Interviewer: The target is a type II toxin-antitoxin mRNA interferase toxin of the RelE/StbE family, from the Terrabacteria group.

Target sequence: MYHVEYSKRAKKQIKKLDKSVQRLLFAWIDKNLEGCDNPRQHGKGLTANRANQWRYRIGNYRLICDIQDDKAVILALEFGHRSTIYVRGE

Starting nanobody, numbered sequentially along the chain: QWQLVESGGGLVQAGGSLRLSCTASGFTFSKYTMGWYRQTAGNEREWVAFIYDEGDTDYADSVKGRFTISRDNAKNTVYLQMNSLKPEDTAVYYCATLTLFTRRVISWGQGTPVTVSS

Predicted starting complex, target first:
């Protein structure tokens, strides 16, 4: 059973967004991630060599996470509009 | 296993003080909101106080100015200092771990009874 934690960067990014966007994010997290058995049921892996870095699509927004299977933690790294979130693939 | 173990409850006269403690294990304590709830017979659990990861706090109106929540992340422990106790504070007090932003309860302690006699 996994639980969501937030990096300092992700917390800053979320606090800058409109409250309606924050409610969208948290409703999605509570439904799909918090307490889940399979954090990879949704979203996509970011790189072939880092299977634990994961991207979720939440409307026009993207949530970038580090899935830490040893702790059963989904660590939110970044959150923002699809136009501002760079997917690292190099 | 996420575990929360409360201590410090007991019998105290009105006007007295108690300090409750809750020690956590099995998760990264500093990443979560911690809270105290209380329950009287025949009623739902009600929130008493929350303390967030950065140390800011919220209190129920009925306890503001009398109760203080605090945390010691090095000891994985959250506290509730209860001063100026009233008979209506009589309840079983529960420690809870909550989601950081939405304050949904993830885990409960077993509870510690507090009785305030007049």
């Amino acid at each position: 059973m996994y639980h969501v934690e937030y990096s300092k960067r992700a917390k800053k990014q979320i606090k800058k967004l409109d409250k309606s966007v924050q409610r969208l994010l948290f409703a999605w997290i509570d439904k799909n991630l918090e307490g889940c058995d399979n954090p990879r049921q949704h979203g996509k892996g970011l790189t072939a060599n880092r299977a634990n870095q994961w991207r979720y699509r939440i409307g026009n927004y993207r949530l970038i996470c580090d899935i830490q299977d040893d702790k059963a933690v989904i660590l939110a790294l970044e959150f923002g509009h699809r136009s501002t979130i760079y997917v690292r693939g190099e | 296993q996420w575990q929360l173990v409360e201590s410090g409850g007991g019998l105290v006269q009105a006007g007295g003080s108690l300090r409750l403690s809750c020690t956590a294990s099995g998760f990264t304590f500093s990443k979560y909101t911690m809270g105290w709830y209380r329950q009287t017979a025949g009623n739902e659990r009600e929130w008493v106080a929350f303390i967030y990861d950065e140390g800011d706090t919220d209190y129920a109106d009925s306890v503001k100015g009398r109760f203080t929540i605090s945390r010691d992340n090095a000891k994985n422990t959250v506290y509730l200092q209860m001063n100026s106790l009233k008979p209506e504070d009589t309840a079983v007090y529960y420690c809870a771990t909550l989601t950081l932003f939405t304050r949904r309860v993830i885990s409960w302690g077993q509870g510690t009874p507090v009785t305030v006699s007049s």

Designer: Every structure and binding outcome here is computed, not measured.

Interviewer: The first trial is E54Y. The binder's E54, in CDR2, forms salt bridges with the target's helical residues K11 and K15. What is the predicted net effect on binding?

Designer: A large net loss, and the variant cannot be placed reliably on the target. Tyrosine is bulky and neutral, so it probably cannot replace a carboxylate facing positively charged lysines. The starting design remains the running best.

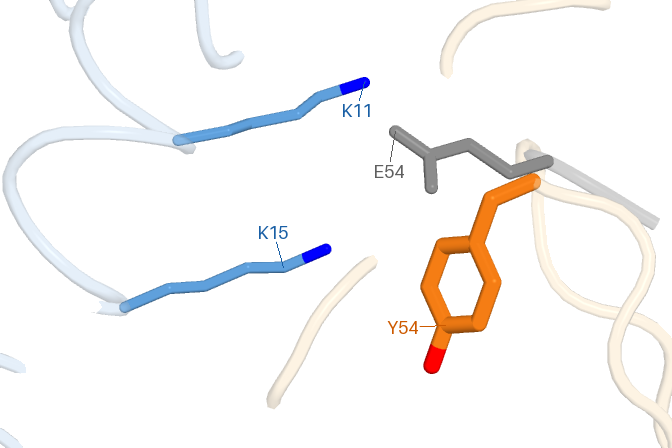
E54Y is shown near target K11 and K15, with the old side chain gray, the new one orange and target residues blue. The close-ups each come from a single predicted structure, whose polar contacts are dashed; some don't hold up in repeat predictions, and the text doesn't count them.

Interviewer: In CDR1, Y32 lies against the target's E5 and hydrogen-bonds to it, while T33 has no consistent partner. Is Y32H+T33V predicted to bind worse than the running best?

Designer: Yes, far worse, with no dependable model of the complex. The shorter histidine may fit less well against the strand carrying E5, though valine could also disturb the binder's loop.

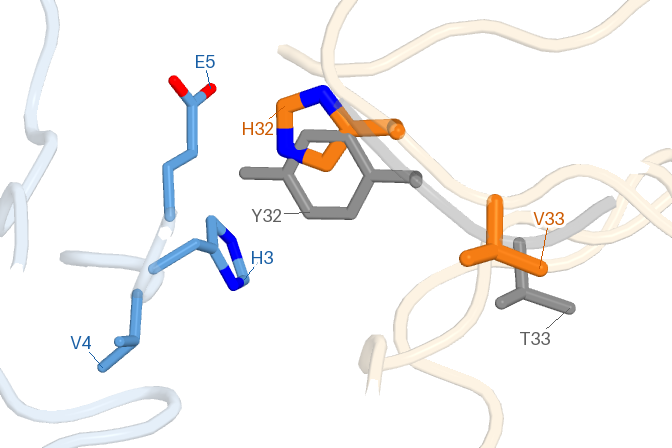
Y32H+T33V is shown beside target H3, V4 and E5.

Interviewer: In CDR3, F101 nestles against target Y6, K11 and F26, and T102 also touches F26. If we make F101Y+T102K, do we lose predicted affinity?

Designer: Yes, it falls sharply, and the binding geometry becomes uncertain. Adding a hydroxyl and a positive charge plausibly spoils the packing on this largely aromatic patch, since both groups are costly to take out of water. Either swap could be responsible.

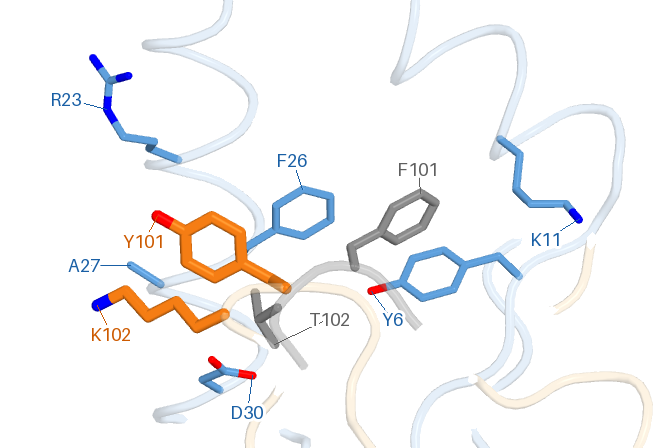
F101Y+T102K is overlaid on the earlier design's pose, near target Y6, K11, F26 and D30.

Interviewer: Further along CDR3, R104 makes a salt bridge with the target's helical D30, and I106 rests on its strand residue H3. Identify the impact of R104F+I106V on modelled binding strength.

Designer: It decreases greatly, and no convincing arrangement emerges. Phenylalanine removes a charge and valine shortens a packing side chain, but their effects cannot be separated here.

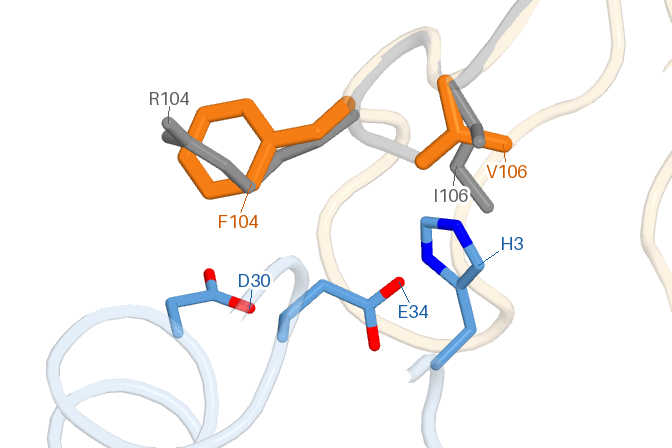
R104F+I106V is laid onto the earlier design's pose, with target H3, D30 and E34.

Interviewer: Y32R+R104K replaces the binder's ring on target E5 and its arginine paired with target D30. Should we expect the binder to improve?

Designer: No, expect a steep decline, with no trustworthy placement. Arginine looks like a natural partner for glutamate, but its flexible chain may be a poor substitute for a flat ring. This pair alone cannot say which swap is to blame.

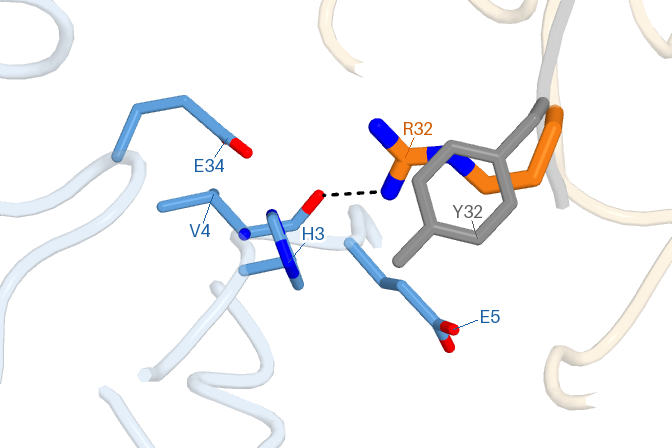
The Y32R swap is shown with target H3, V4, E5 and E34.

Interviewer: Y32R+L100I changes that same partner of E5, along with CDR3's L100, which only grazes target Y6 and K11. Would it be predicted to bind less well than the running best?

Designer: Yes, much less well, and again the complex is unresolved. Suspicion falls on Y32R, common to both losses, although isoleucine's branching near the backbone could also strain CDR3.

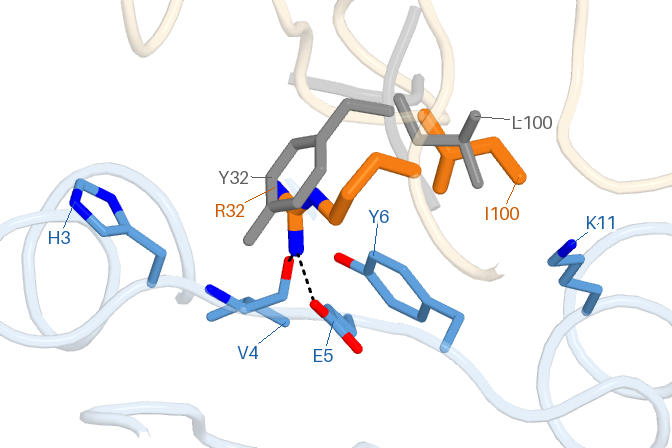
Y32R+L100I appears alongside target H3, E5, Y6 and K11.

Interviewer: Take R104K alone, at the binder position that bridges to target D30. What is the net effect on computed binding?

Designer: A net gain. The salt bridge disappears, and K104 merely brushes the target's loop residue E34, so the contacts don't explain the improvement. The result does point to Y32R as the source of the trouble in Y32R+R104K. R104K is carried forward in the new running best.

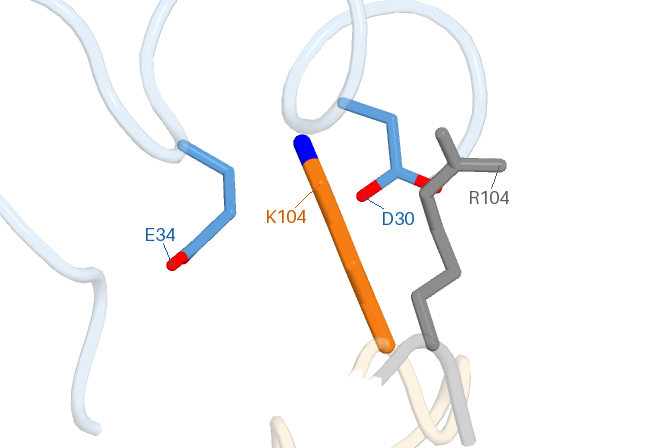
R104K is shown with target D30 and E34.

Interviewer: In CDR1, T28 lightly touches target E5 and K31 sits against it. Is T28E+K31D worse at binding than the running best in the predictions?

Designer: Yes, far worse, with no reliable binding geometry. Both swaps put negative charge near a target glutamate, so repulsion is a likely cause.

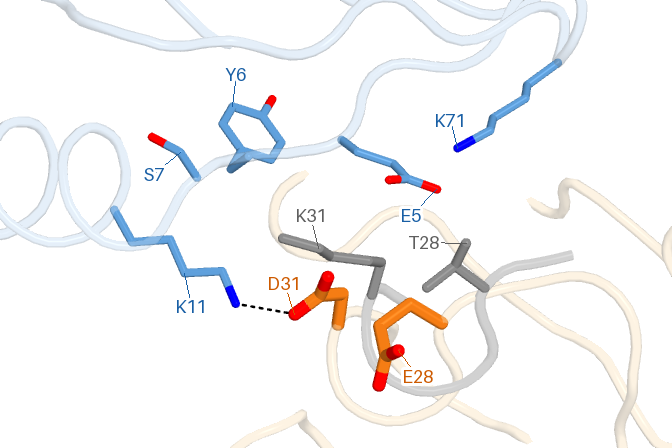
T28E+K31D is shown near target E5, Y6, S7 and K71.

Interviewer: K31R+F101W alters the binder's lysine on target E5 and its phenylalanine on target Y6, K11 and F26. Do we lose predicted affinity?

Designer: No, we gain it. R31 keeps the packing on E5 and adds a salt bridge to it. W101 keeps the old partners and also reaches target I14, while the binder's E54 loses its bridge to K11. Better charge pairing or the larger ring could account for the gain. Both swaps join the running best.

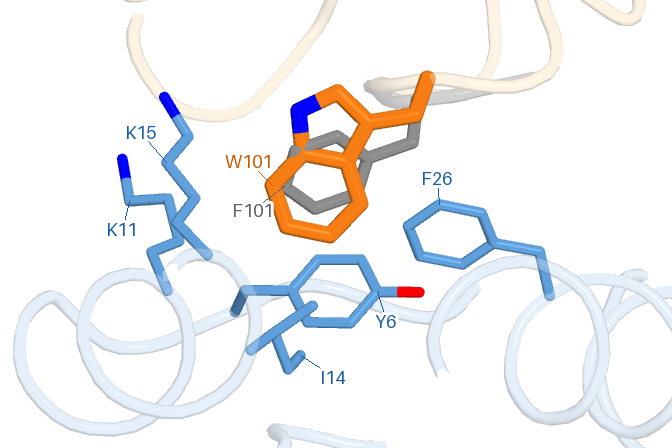
The F101W swap is shown among target Y6, K11, I14, K15 and F26.

Interviewer: The binder's W101 now touches target Y6, K11, I14 and F26, and K104 just skims target D30. Identify the impact of reversing both, W101F+K104R, on predicted binding strength.

Designer: It decreases. F101 gives up I14, and R104 regains its salt bridge to D30. This agrees with the earlier preference for lysine at 104, and suggests that a visible salt bridge need not be a net benefit.

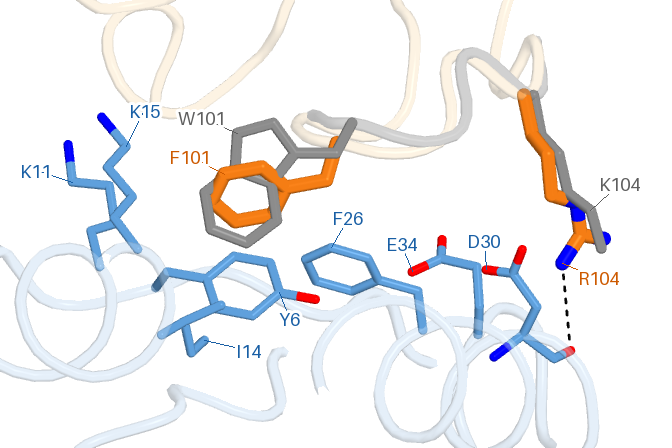
W101F+K104R is shown with target Y6, I14, F26, D30 and E34.

Interviewer: If we introduce only W101F, shrinking the binder's ring that reaches target I14, should we expect improvement?

Designer: No, expect no meaningful change. Phenylalanine still meets target Y6, K11 and F26, so the I14 contact seems dispensable. By inference, K104R caused the preceding loss, and K31R supplied the gain before it. The running best keeps W101.

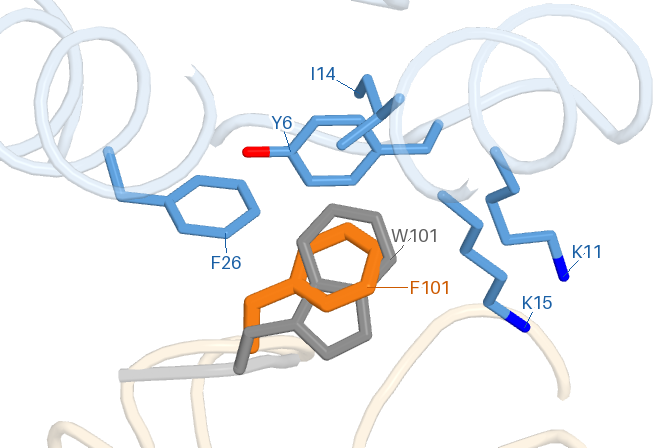
W101F is shown amid target Y6, K11, I14, K15 and F26.

Interviewer: Y32H+K104H replaces the tyrosine bonded to target E5 and the lysine at the edge of target D30. Would the modelled variant bind less well than the running best?

Designer: Yes, far less well. Yet H32 retains both the hydrogen bond and the packing with E5, H104 settles against D30, and the binder's L100 gains contact with target K11. These contacts don't account for the loss.

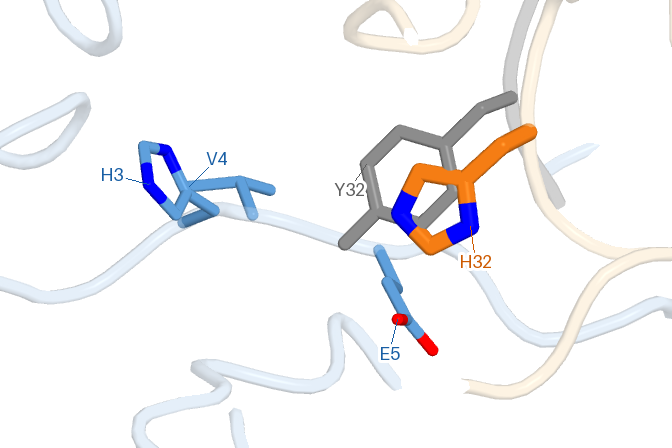
The Y32H swap is shown next to target H3, V4 and E5.

Interviewer: The binder's R31 lies against target E5 and pairs with its charge, and L100 now leans on target Y6. What is the predicted net effect of R31W+L100E?

Designer: A large net loss in binding, with no credible placement. Tryptophan cannot make the salt bridge, and glutamate puts a charge where leucine met an aromatic ring. Either could be costly.

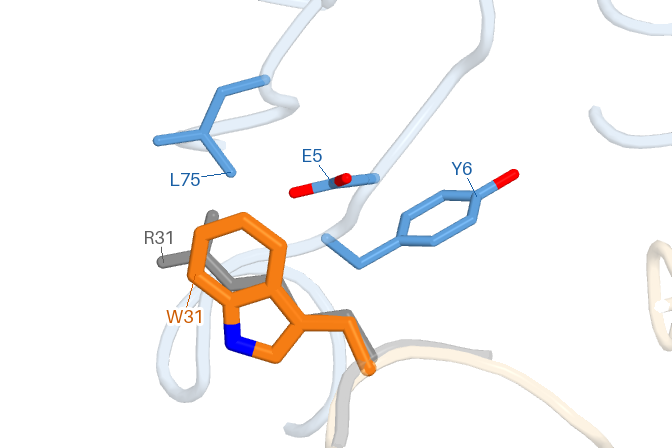
The R31W swap is overlaid on the earlier design's pose, with target E5, Y6 and L75.

Interviewer: Y52, in CDR2, has no lasting contact with the target, while W101 sits against target Y6, K11, I14 and F26. Is Y52D+W101F predicted to be worse than the running best?

Designer: No, it's predicted to bind better. F101 loses only I14, and D52 has no steady partner either. Since W101F alone changed little, Y52D probably deserves the credit. Direct contacts don't explain why, though longer-range attraction to target K11 and K15 is possible. Both swaps are carried forward.

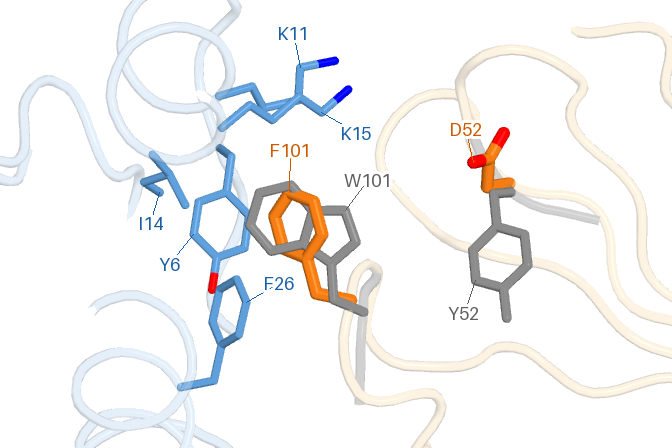
Y52D+W101F is shown with target Y6, K11, I14, K15 and F26.

Interviewer: In CDR3, L100 rests on target Y6, and T102 now touches target F26 and D30, hydrogen-bonding to the latter. If we make L100P+T102S, do we lose computed affinity?

Designer: Yes, it drops steeply, and the model finds no clear fit. Proline restricts the backbone, while serine keeps a hydroxyl but lacks threonine's methyl group. The loop may lose both shape and packing surface.

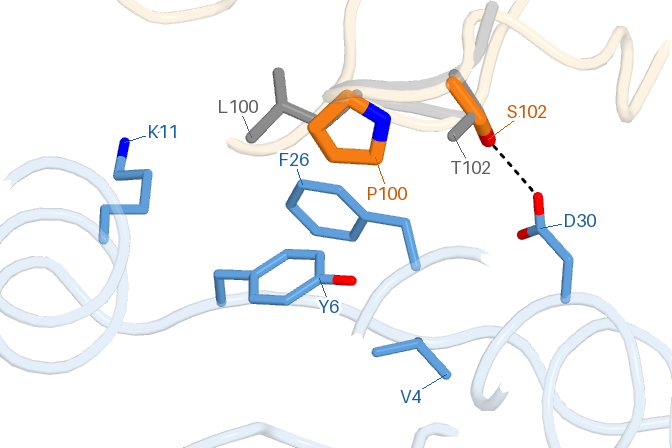
L100P+T102S is shown near target Y6, K11, F26 and D30.

Interviewer: D53, in CDR2, forms a salt bridge with target K11, which F101 touches along with Y6 and F26. Identify the expected impact of D53E+F101V.

Designer: Predicted binding strength decreases greatly, leaving the pose in doubt. Valine is probably too small to span the patch as a ring does, and the longer glutamate may misplace its charge. Neither swap is tested alone.

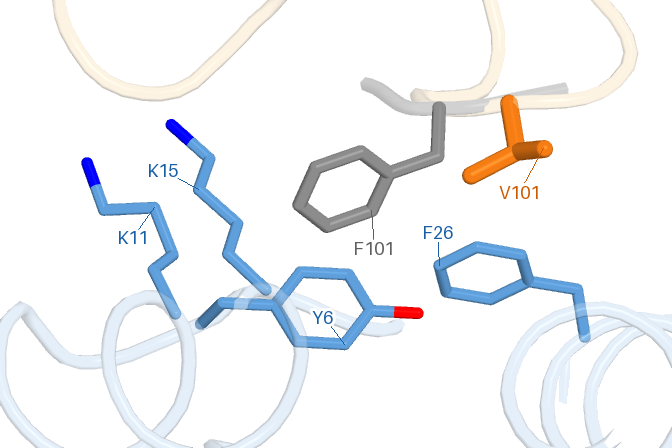
The F101V swap is laid onto the earlier design's pose, beside target Y6, K11, K15 and F26.

Interviewer: The binder's Y32 still packs against target E5 and hydrogen-bonds to it. If we introduce Y32N by itself, should we expect improvement?

Designer: No, expect a severe decline, without a reliable complex. This isolates position 32. Asparagine can hydrogen-bond, as can histidine and arginine, so tyrosine's particular size and shape probably matter beyond that bond.

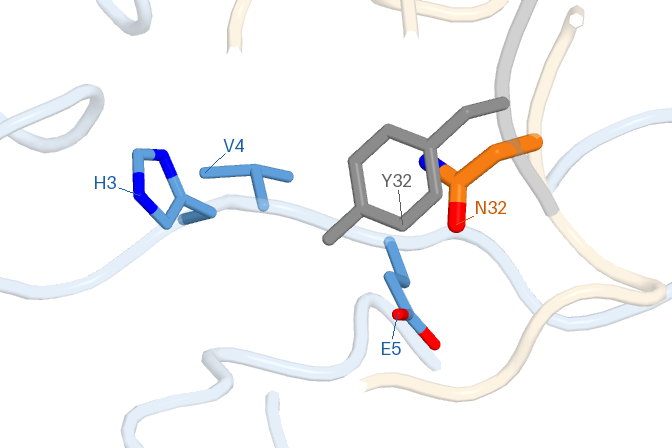
Y32N is shown against target H3, V4 and E5.

Interviewer: Y32N+I106N changes the binder's contacts with both E5 and H3 on the target's strand. Would it be expected to bind less well than the running best?

Designer: Yes, far less well, and its placement is uncertain. Y32N alone is enough for a large predicted loss, so this says little about I106N.

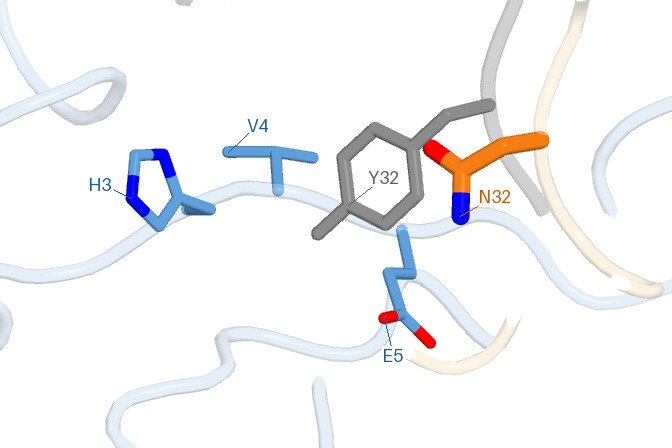
The Y32N swap of this pair is shown with target H3, V4 and E5.

Interviewer: The binder's K104 makes only glancing contact with target D30, and I106 lies on target H3. What is the net effect of K104R+I106Q on predicted binding?

Designer: A large net loss, with no well-defined pose. Arginine was already the less favored residue at 104, and polar glutamine may add to the cost by weakening the packing on H3.

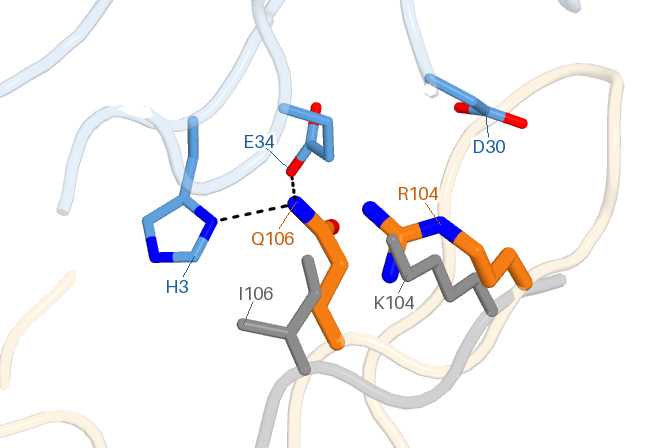
K104R+I106Q is overlaid on the earlier design's pose, with target H3, D30 and E34.

Interviewer: Which design comes out best overall?

Designer: The one carrying K31R+Y52D+R104K. It is predicted to bind far better than the start, and its interface is modelled with confidence.

Its sequence is: QWQLVESGGGLVQAGGSLRLSCTASGFTFSRYTMGWYRQTAGNEREWVAFIDDEGDTDYADSVKGRFTISRDNAKNTVYLQMNSLKPEDTAVYYCATLTLFTRKVISWGQGTPVTVSS

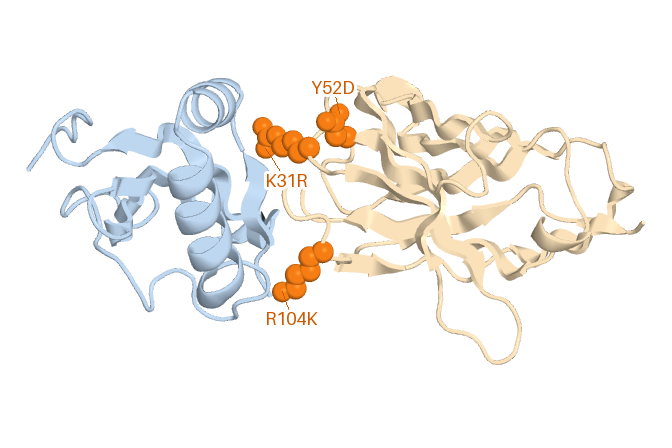
The whole final complex is shown with the target pale blue, the binder pale orange and the side chains that differ from the start as orange spheres.

Interviewer: What does this target want from a binder?

Designer: Along the target's strand, the predictions favor arginine at binder position 31 to pair with E5, and tyrosine at 32 to pack and hydrogen-bond there. Hydrophobic side chains cover the neighboring target residues, with framework W2 and CDR3's I106 on H3, and L100 on Y6.

On the helical side, they favor an acidic CDR2, with D53 facing target K11, E54 facing target K15, and aspartate at 52 despite its lack of a direct partner. Position 101 suits a hydrophobic aromatic ring against target Y6, K11 and F26, with phenylalanine and tryptophan about equal. The binder's T102 offers packing on F26 and a hydrogen bond to D30, and T99 rests on the target's E34. At 104, lysine is preferred to arginine, even though arginine makes the salt bridge.

The predictions argue most directly against Y32N, E54Y and restoring R104. Acidic residues near target E5, and smaller or more polar residues at the CDR3 packing positions, also look unfavorable, though that evidence comes only from paired swaps.